The target is the DNA-directed RNA polymerase sigma-70 factor from Chitinophagaceae, possibly a single domain of it.

Target sequence: MRLSNEQALIIQLKEGSETAFAELYSAYSEVLYSFLLKLGVQGEDCKDVIQQTFVKLWEHREGLKEGLSLQSYLITIAKNDIYNTIKKRLVAQKYQAVPQETDEKALQLSEVRDLLQNILRQLPHKRREVFTMSRIEGYSNQEIAEILNISKSTVENHINHSTKQLKGLLKKTGIFFTALGAIVFHIV

Starting binder sequence: MMTLQELLSAVERGTATASDVLQYLGYVVDTLDDDDDDDEDDNDRLWDAIDDAFQALELIEIVEELRQ

A model of the two together, with the target as the first chain:
Amino acid sequence: MRLSNEQALIIQLKEGSETAFAELYSAYSEVLYSFLLKLGVQGEDCKDVIQQTFVKLWEHREGLKEGLSLQSYLITIAKNDIYNTIKKRLVAQKYQAVPQETDEKALQLSEVRDLLQNILRQLPHKRREVFTMSRIEGYSNQEIAEILNISKSTVENHINHSTKQLKGLLKKTGIFFTALGAIVFHIV
Amino acid sequence: MMTLQELLSAVERGTATASDVLQYLGYVVDTLDDDDDDDEDDNDRLWDAIDDAFQALELIEIVEELRQ
């Protein structure tokens, strides 16, 4: 559930308010902790991830966008930290991992990556551009509207239409109920 | 059906496959079908799942490369 005064606190945070930062930390640290436990992160490590997440929030505070879901933003930062941690653990432990699997699964890996990229390319270029700016580059809807010289409501419509189109494309390919090899390769 | 926790656990065990990534995406899209089409939180959840899928594919690729 979003704080009732979240936007006011974000504005104060962007202005450098340490009080607003502390209030946001108090409000969201338990939500982050619960999320990390659900991902299987050990309780001792959760505090470190939460602290690093809020350090990054503070460091990037000036770029926070109007209308940002702060909970989603914080979860994204925390997830990226977890992915980097897993990557480091995999590299450190690989000489113990012994199962000799065939290279046939490596071919399926690249084909699934290509399938997902092809699905994304089927979105209209403008809608994909708007979503990339919002989701990946962190621009606010107002900033996107100014950069692209379109209305804020047009930006919101592009995002909503992109999501609906993506969901439909994923359903059409049968991804949900089909073993990878046989049907996906013959349909694509 | 595969949750994100289950997918990442399989990655760390070295048992995750590209098919598991697609099953994870299917799990997310299936949970969204019970929600309203205009829900902005569903927008974020779907695109988060796409990002998570690409991250998982990268991790699986690292595992496969290290086995060689």
């Amino acid at each position: 559930m979003r704080l009732s005064n979240e936007q006011a606190l974000i504005i104060q945070l962007k202005e450098g308010s340490e009080t607003a930062f502390a209030e946001l930390y108090s409000a969201y640290s338990e939500v982050l902790y619960s999320f990390l436990l659900k991902l299987g992160v050990q309780g001792e490590d959760c505090k470190d991830v939460i602290q690093q997440t809020f350090v990054k929030l503070w460091e990037h505070r000036e770029g926070l966008k109007e209308g940002l879901s702060l909970q989603s933003y914080l979860i994204t930062i925390a997830k990226n930290d977890i992915y980097n941690t897993i990557k480091k653990r995999l590299v450190a432990q690989k000489y113990q991992a012994v199962p000799q699997e065939t290279d046939e699964k490596a071919l399926q890996l690249s084909e699934v990556r290509d399938l997902l990229q092809n699905i994304l390319r089927q979105l209209p270029h403008k809608r994909r551009e708007v979503f990339t700016m919002s989701r990946i580059e962190g621009y606010s809807n107002q900033e996107i509207a100014e950069i692209l010289n379109i209305s804020k409501s047009t930006v919101e419509n592009h995002i909503n239409h992109s999501t609906k189109q993506l969901k439909g494309l994923l359903k059409k390919t049968g991804i949900f109920f089909t073993a990878l090899g046989a049907i996906v390769f013959h349909i694509v | 059906m595969m949750t994100l926790q289950e997918l990442l656990s399989a990655v760390e065990r070295g048992t995750a496959t590209a098919s598991d990534v697609l099953q994870y995406l299917g799990y997310v899209v299936d949970t969204l079908d019970d929600d309203d089409d205009d829900d902005e939180d569903d927008n974020d959840r779907l695109w988060d799942a796409i990002d998570d899928a690409f991250q998982a594919l990268e991790l699986i690729e690292i595992v496969e490369e290290l086995r060689q």

All structures and binding effects here come from computation, not experiment.

How does the binder fare with Glu12Trp and Gly26Leu? In helix 1, Glu12 contacts target Ile86 and forms a salt bridge with Arg89; in helix 2, Gly26 grazes target Phe176.

Prediction: Computed binding goes down relative to the parent sequence, the best design so far and here the starting one. Trp12 spreads over target Gly40, Val41, Ile82, Thr85, Ile86 and Arg89, and Leu26 meets Gly174. The binder shifts and loses contacts elsewhere, perhaps to accommodate the added bulk.

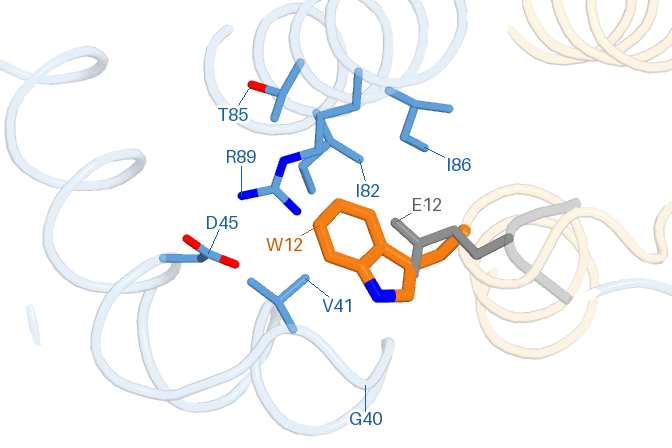
Glu12Trp near target Ile82, Ile86 and Arg89, with the old binder overlaid on the new pose (old side chain gray, new orange, target blue). Dashes in these pictures mark polar contacts in a single prediction; the text goes by what most predictions agree on, which may be fewer bonds.

What about Glu12Asp with Val63Arg? Glu12 pairs with target Arg89, while Val63, in helix 3, rests on target Leu90.

Prediction: The pair is expected to hurt. Asp12 keeps the salt bridge but loses target Ile86, and Arg63 still touches Leu90. A charge may suit that leucine poorly, though either substitution could be responsible.

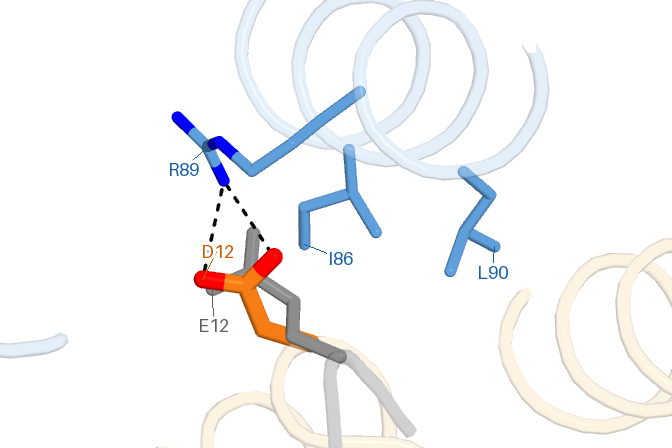
Glu12Asp with target Ile86, Arg89 and Leu90.

Does Asp37Gly matter? This binder loop residue forms a salt bridge with target Lys167.

Prediction: The substitution is predicted to be neutral. Gly37 makes no lasting contact, suggesting that the bridge contributes little.

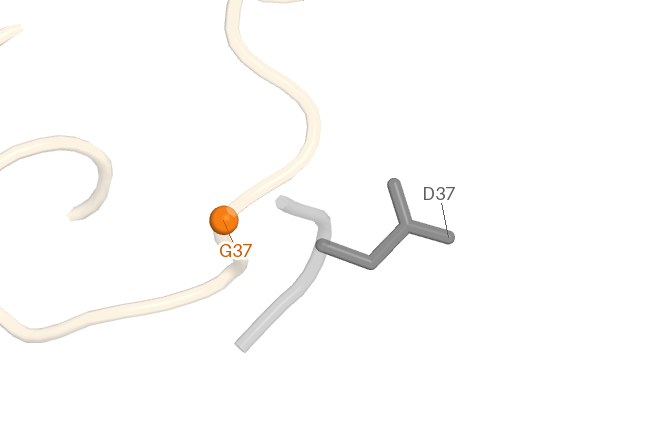
Asp37Gly, with the old binder overlaid on the new pose and no target residue near enough to draw.

What follows from Gln55Arg, in helix 3, where the glutamine lies against target Tyr83?

Prediction: This mutant outperforms in silico and becomes the parent sequence. Arg55 keeps Tyr83, packs against target Lys79 and hydrogen-bonds to Asn80, while binder Asp51 gains a salt bridge to Lys79. These gains apparently outweigh having two positive charges close together.

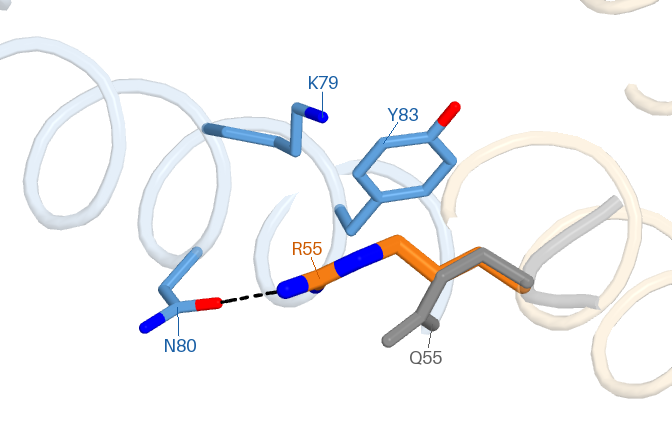
Gln55Arg with target Lys79, Asn80 and Tyr83.

How does Asp44Leu compare? In the new parent sequence, this helix 3 aspartate pairs with target Arg135.

Prediction: Computed binding is about level, so Asp44 stays. Leu44 packs against Arg135, perhaps offsetting the lost charge pair.

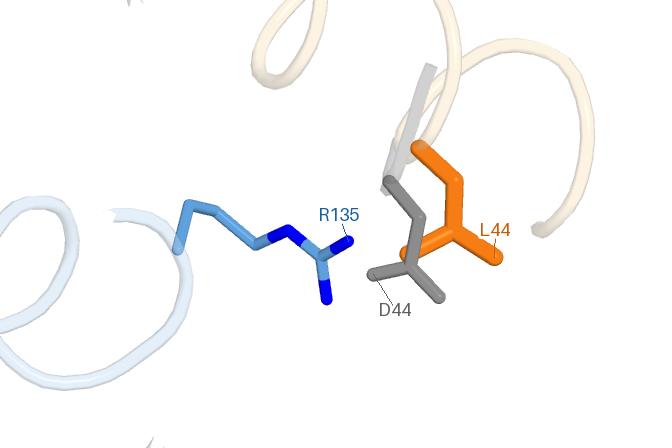
Asp44Leu beside target Arg135.

What does Glu12Val do? Glu12 now touches target Ile86 and Arg89 and has a backbone hydrogen bond to Tyr95.

Prediction: It is expected neither to help nor to hurt, and is not kept. Only the backbone bond survives, so the Arg89 salt bridge seems dispensable.

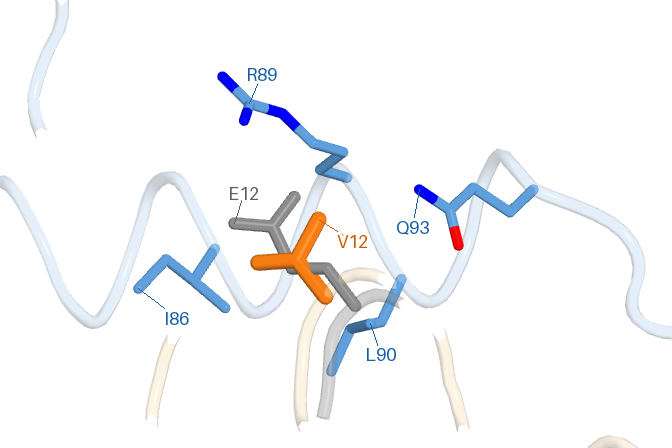
Glu12Val with target Ile86, Arg89, Leu90 and Gln93.

What happens with Leu25Met and Ile50Ser? Leu25, in helix 2, contacts target Leu116; Ile50, in helix 3, contacts target Leu166 and Leu170.

Prediction: The mutant is predicted to be strongly deleterious, and no reliable binding pose emerges. A small polar serine plausibly leaves a gap among the target's leucines, but its effect cannot be separated from that of Met25.

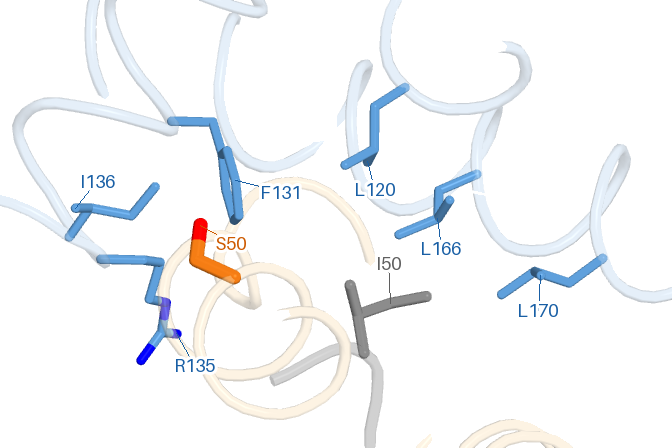
Ile50Ser overlaid on the earlier design's pose, near target Leu120, Phe131, Leu166 and Leu170.

How do Gln5Ile and Ile62Arg perform together? Gln5, in helix 1, touches target Leu39 and Gly40; Ile62, in helix 3, touches target Lys87.

Prediction: Computed binding hardly moves, and the parent sequence stands. Ile5 adds target Val41 and a backbone hydrogen bond to Leu39, while Arg62 lies against Leu90. Losses elsewhere, including binder Leu25 against target Leu116, may cancel the gains.

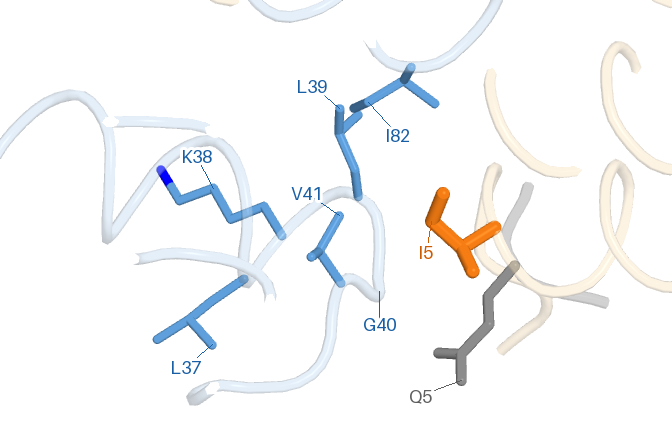
Gln5Ile with target Leu39, Gly40 and Val41.

What is the effect of Gly14Phe, at a binder loop position that just brushes target Tyr95?

Prediction: The substitution is predicted to be neutral and is dropped. The ring reaches target Leu90, Gln93 and Ala97, so these extra contacts do not explain the outcome.

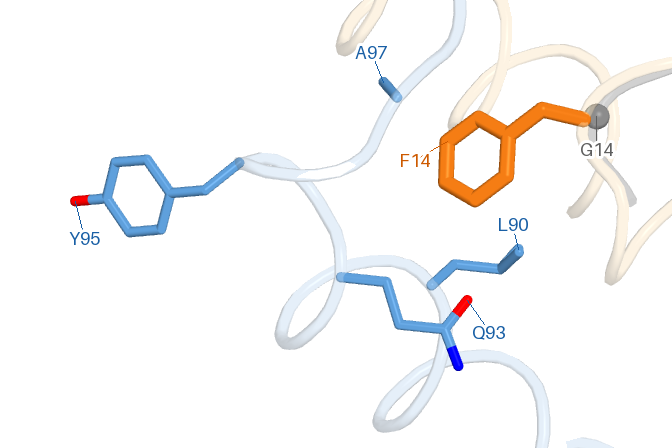
Gly14Phe with target Leu90, Gln93, Tyr95 and Ala97.

What if Arg55Asp reverses the charge beside target Lys79? Arg55 contacts that lysine, Asn80 and Tyr83.

Prediction: The change is predicted to destabilize the complex. Asp55 touches only Tyr83, and binder Asp51 loses its bridge to Lys79. As the comparison with glutamine also suggests, reach and hydrogen bonding seem to matter more here than complementing the lysine's charge.

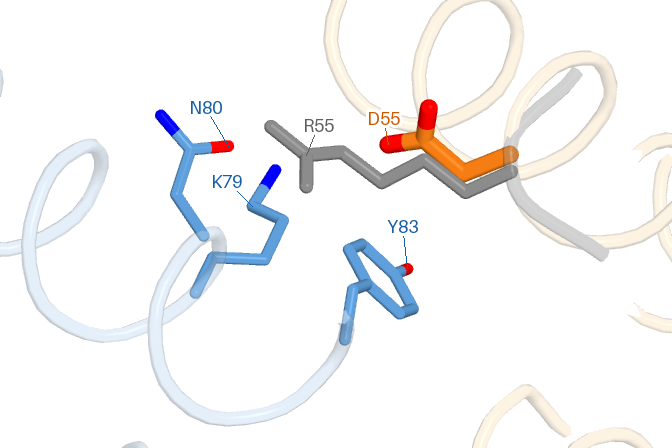
Arg55Asp with target Lys79, Asn80 and Tyr83.

How does the binder respond to Leu8Arg with Leu59Glu? Leu8, in helix 1, meets target Tyr83; Leu59, in helix 3, covers target Tyr83, Ile86, Lys87 and Leu90.

Prediction: Computed binding goes down sharply. Arg8 has no persistent contact, and Glu59 retains only Ile86. Charges probably suit this largely hydrophobic patch badly, although neither is tested alone.

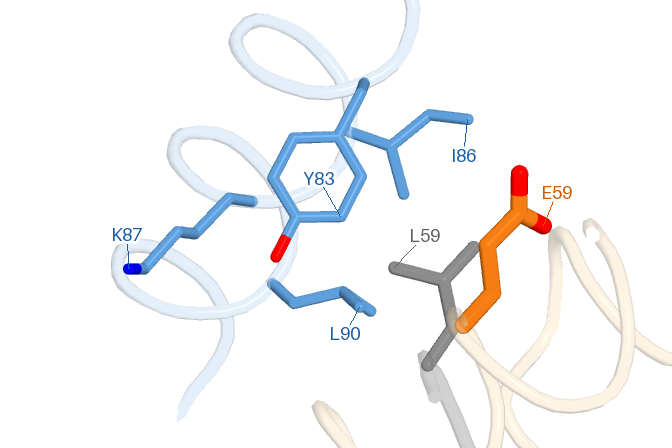
Leu59Glu with target Tyr83, Ile86, Lys87 and Leu90.

What about Leu8Phe with Leu32Gln? Leu8 sits on target Tyr83, and Leu32, in a loop, leans on target Lys167.

Prediction: This mutant underperforms in silico by a wide margin. Phe8 keeps Tyr83 and adds target Leu39, but Gln32 scarcely reaches Lys167, and binder Arg55 and Leu59 lose some packing. Crowding by the ring or loss of the loop leucine could be the cause.

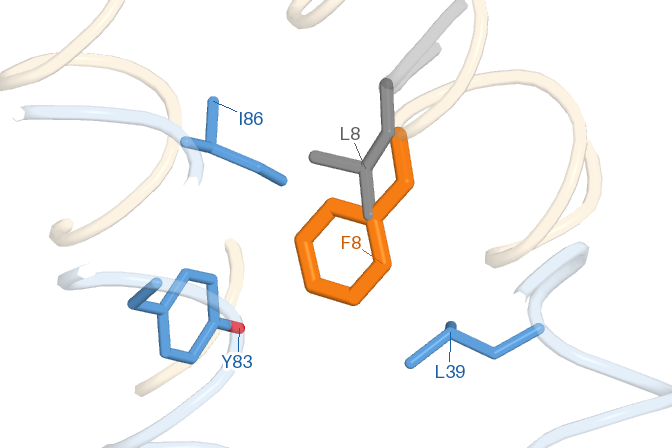
Leu8Phe with target Leu39, Tyr83 and Ile86.

How do Val11Ile and Trp47Phe fare? Val11, in helix 1, skims target Leu90 and Tyr95. Trp47, in helix 3, nestles among target Phe131, Ser162, Thr163 and Leu166, hydrogen-bonding to Thr163.

Prediction: The pair is predicted to be neutral and is not carried forward. Ile11 settles on Leu90. Phe47 lacks the hydrogen bond but keeps the packing and adds target Arg135 and Ile159, suggesting that either aromatic ring can serve.

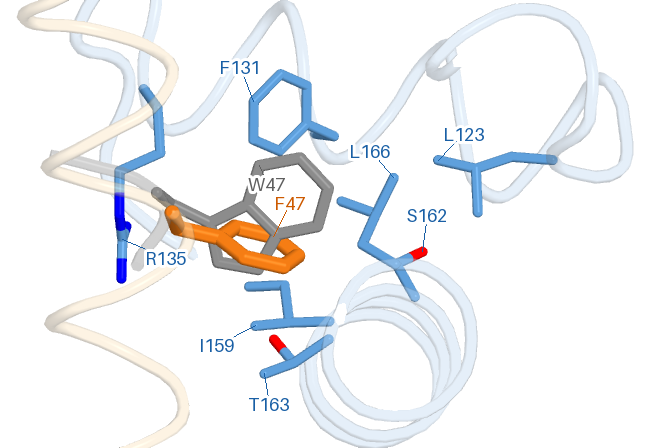
Trp47Phe with target Phe131, Ile159, Thr163 and Leu166.

What does Leu22Asp do in helix 2, where the leucine contacts target Val112 and Phe177?

Prediction: It is expected to hurt. Asp22 touches target Leu107 and Phe177 but loses Val112; a carboxylate is probably costly among these nonpolar neighbors.

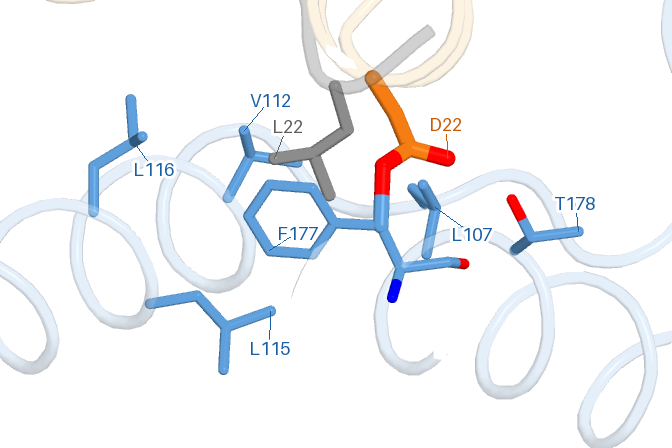
Leu22Asp with target Leu107, Val112 and Phe177.

How does Leu22Tyr behave alongside Glu12Asp? Leu22 rests on target Val112 and Phe177, and Glu12 contacts target Ile86, Arg89 and Tyr95.

Prediction: Together they are predicted to be deleterious. Asp12 keeps Ile86 and the Arg89 bridge, whereas Tyr22 only brushes target Val112, Leu115, Phe176 and Phe177. Tyrosine may fit less snugly than leucine, but Asp12, present in an earlier losing mutant too, could contribute.

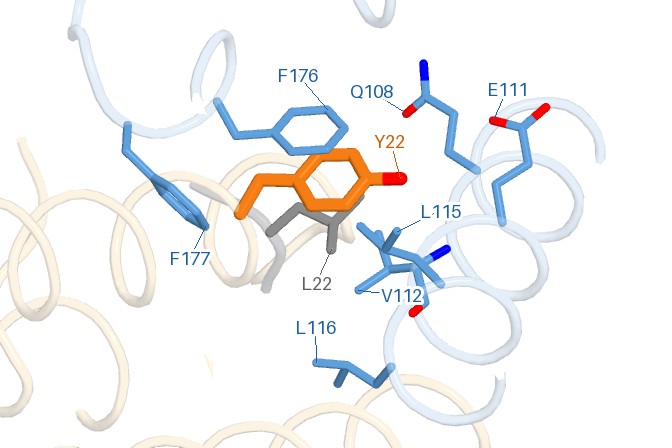
Leu22Tyr with target Val112, Leu115, Phe176 and Phe177.

Does Asp38Ser change anything? This binder loop aspartate is now only lightly in contact with target Asn160.

Prediction: Computed binding is essentially unchanged, and the parent sequence remains. Ser38 merely grazes target Asn160 and Lys164, so the negative charge seems unnecessary.

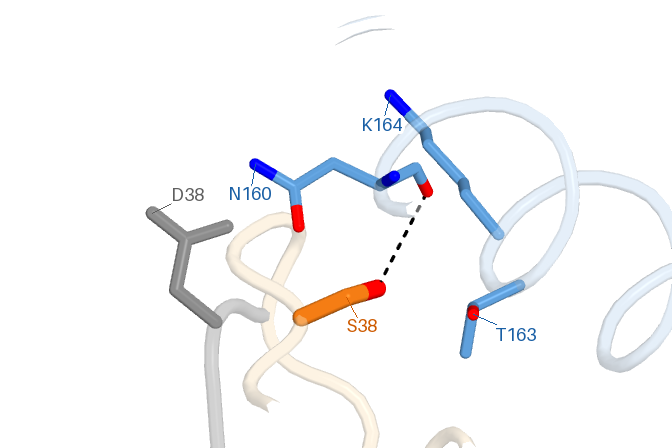
Asp38Ser with target Asn160, Thr163 and Lys164.

What results from Asp38Pro with Glu58Asp? Asp38 skims target Asn160, and Glu58, in helix 3, skims target Lys87 and Arg113.

Prediction: The pair is predicted to stabilize the complex and is kept. Pro38 packs against target Asn160 and Thr163, and Asp58 forms a salt bridge with Arg113. Proline may also steady the loop, but the credit cannot be divided.

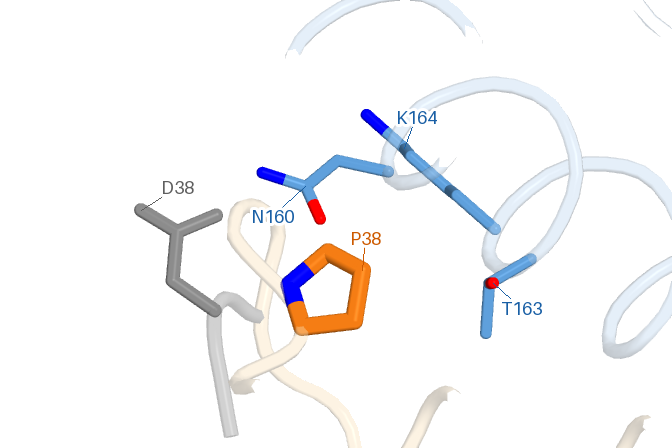
Asp38Pro with target Asn160, Thr163 and Lys164.

This mutant is the best design overall. It carries Asp38Pro, Gln55Arg and Glu58Asp, and outperforms the starting binder in silico.

Final binder sequence: MMTLQELLSAVERGTATASDVLQYLGYVVDTLDDDDDPDEDDNDRLWDAIDDAFRALDLIEIVEELRQ

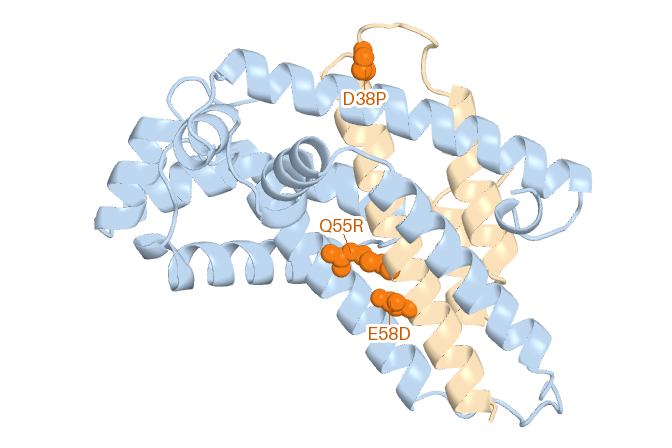
The final complex, with the target pale blue, the binder pale orange and side chains that differ from the start as orange spheres.

What does this target want from a binder? The predictions favor hydrophobic side chains on its nonpolar helical surfaces: binder Leu8 and Leu59 against target Tyr83, Leu22 against Val112, Leu25 against Leu116, and Ile50 and an aromatic residue at 47 against Leu166 and its neighbors. Of these, only position 22 is tested alone; the rest of the evidence comes from paired substitutions.

Around that core, they favor arginine at binder position 55, reaching target Lys79, Asn80 and Tyr83, and Pro38 together with Asp58, meeting target Asn160, Thr163 and Arg113. The salt bridges from binder positions 12, 37 and 44 each appear replaceable. The predictions argue against charged or small polar residues in the hydrophobic patches, against aspartate at 55, and against adding bulk merely to gain contacts.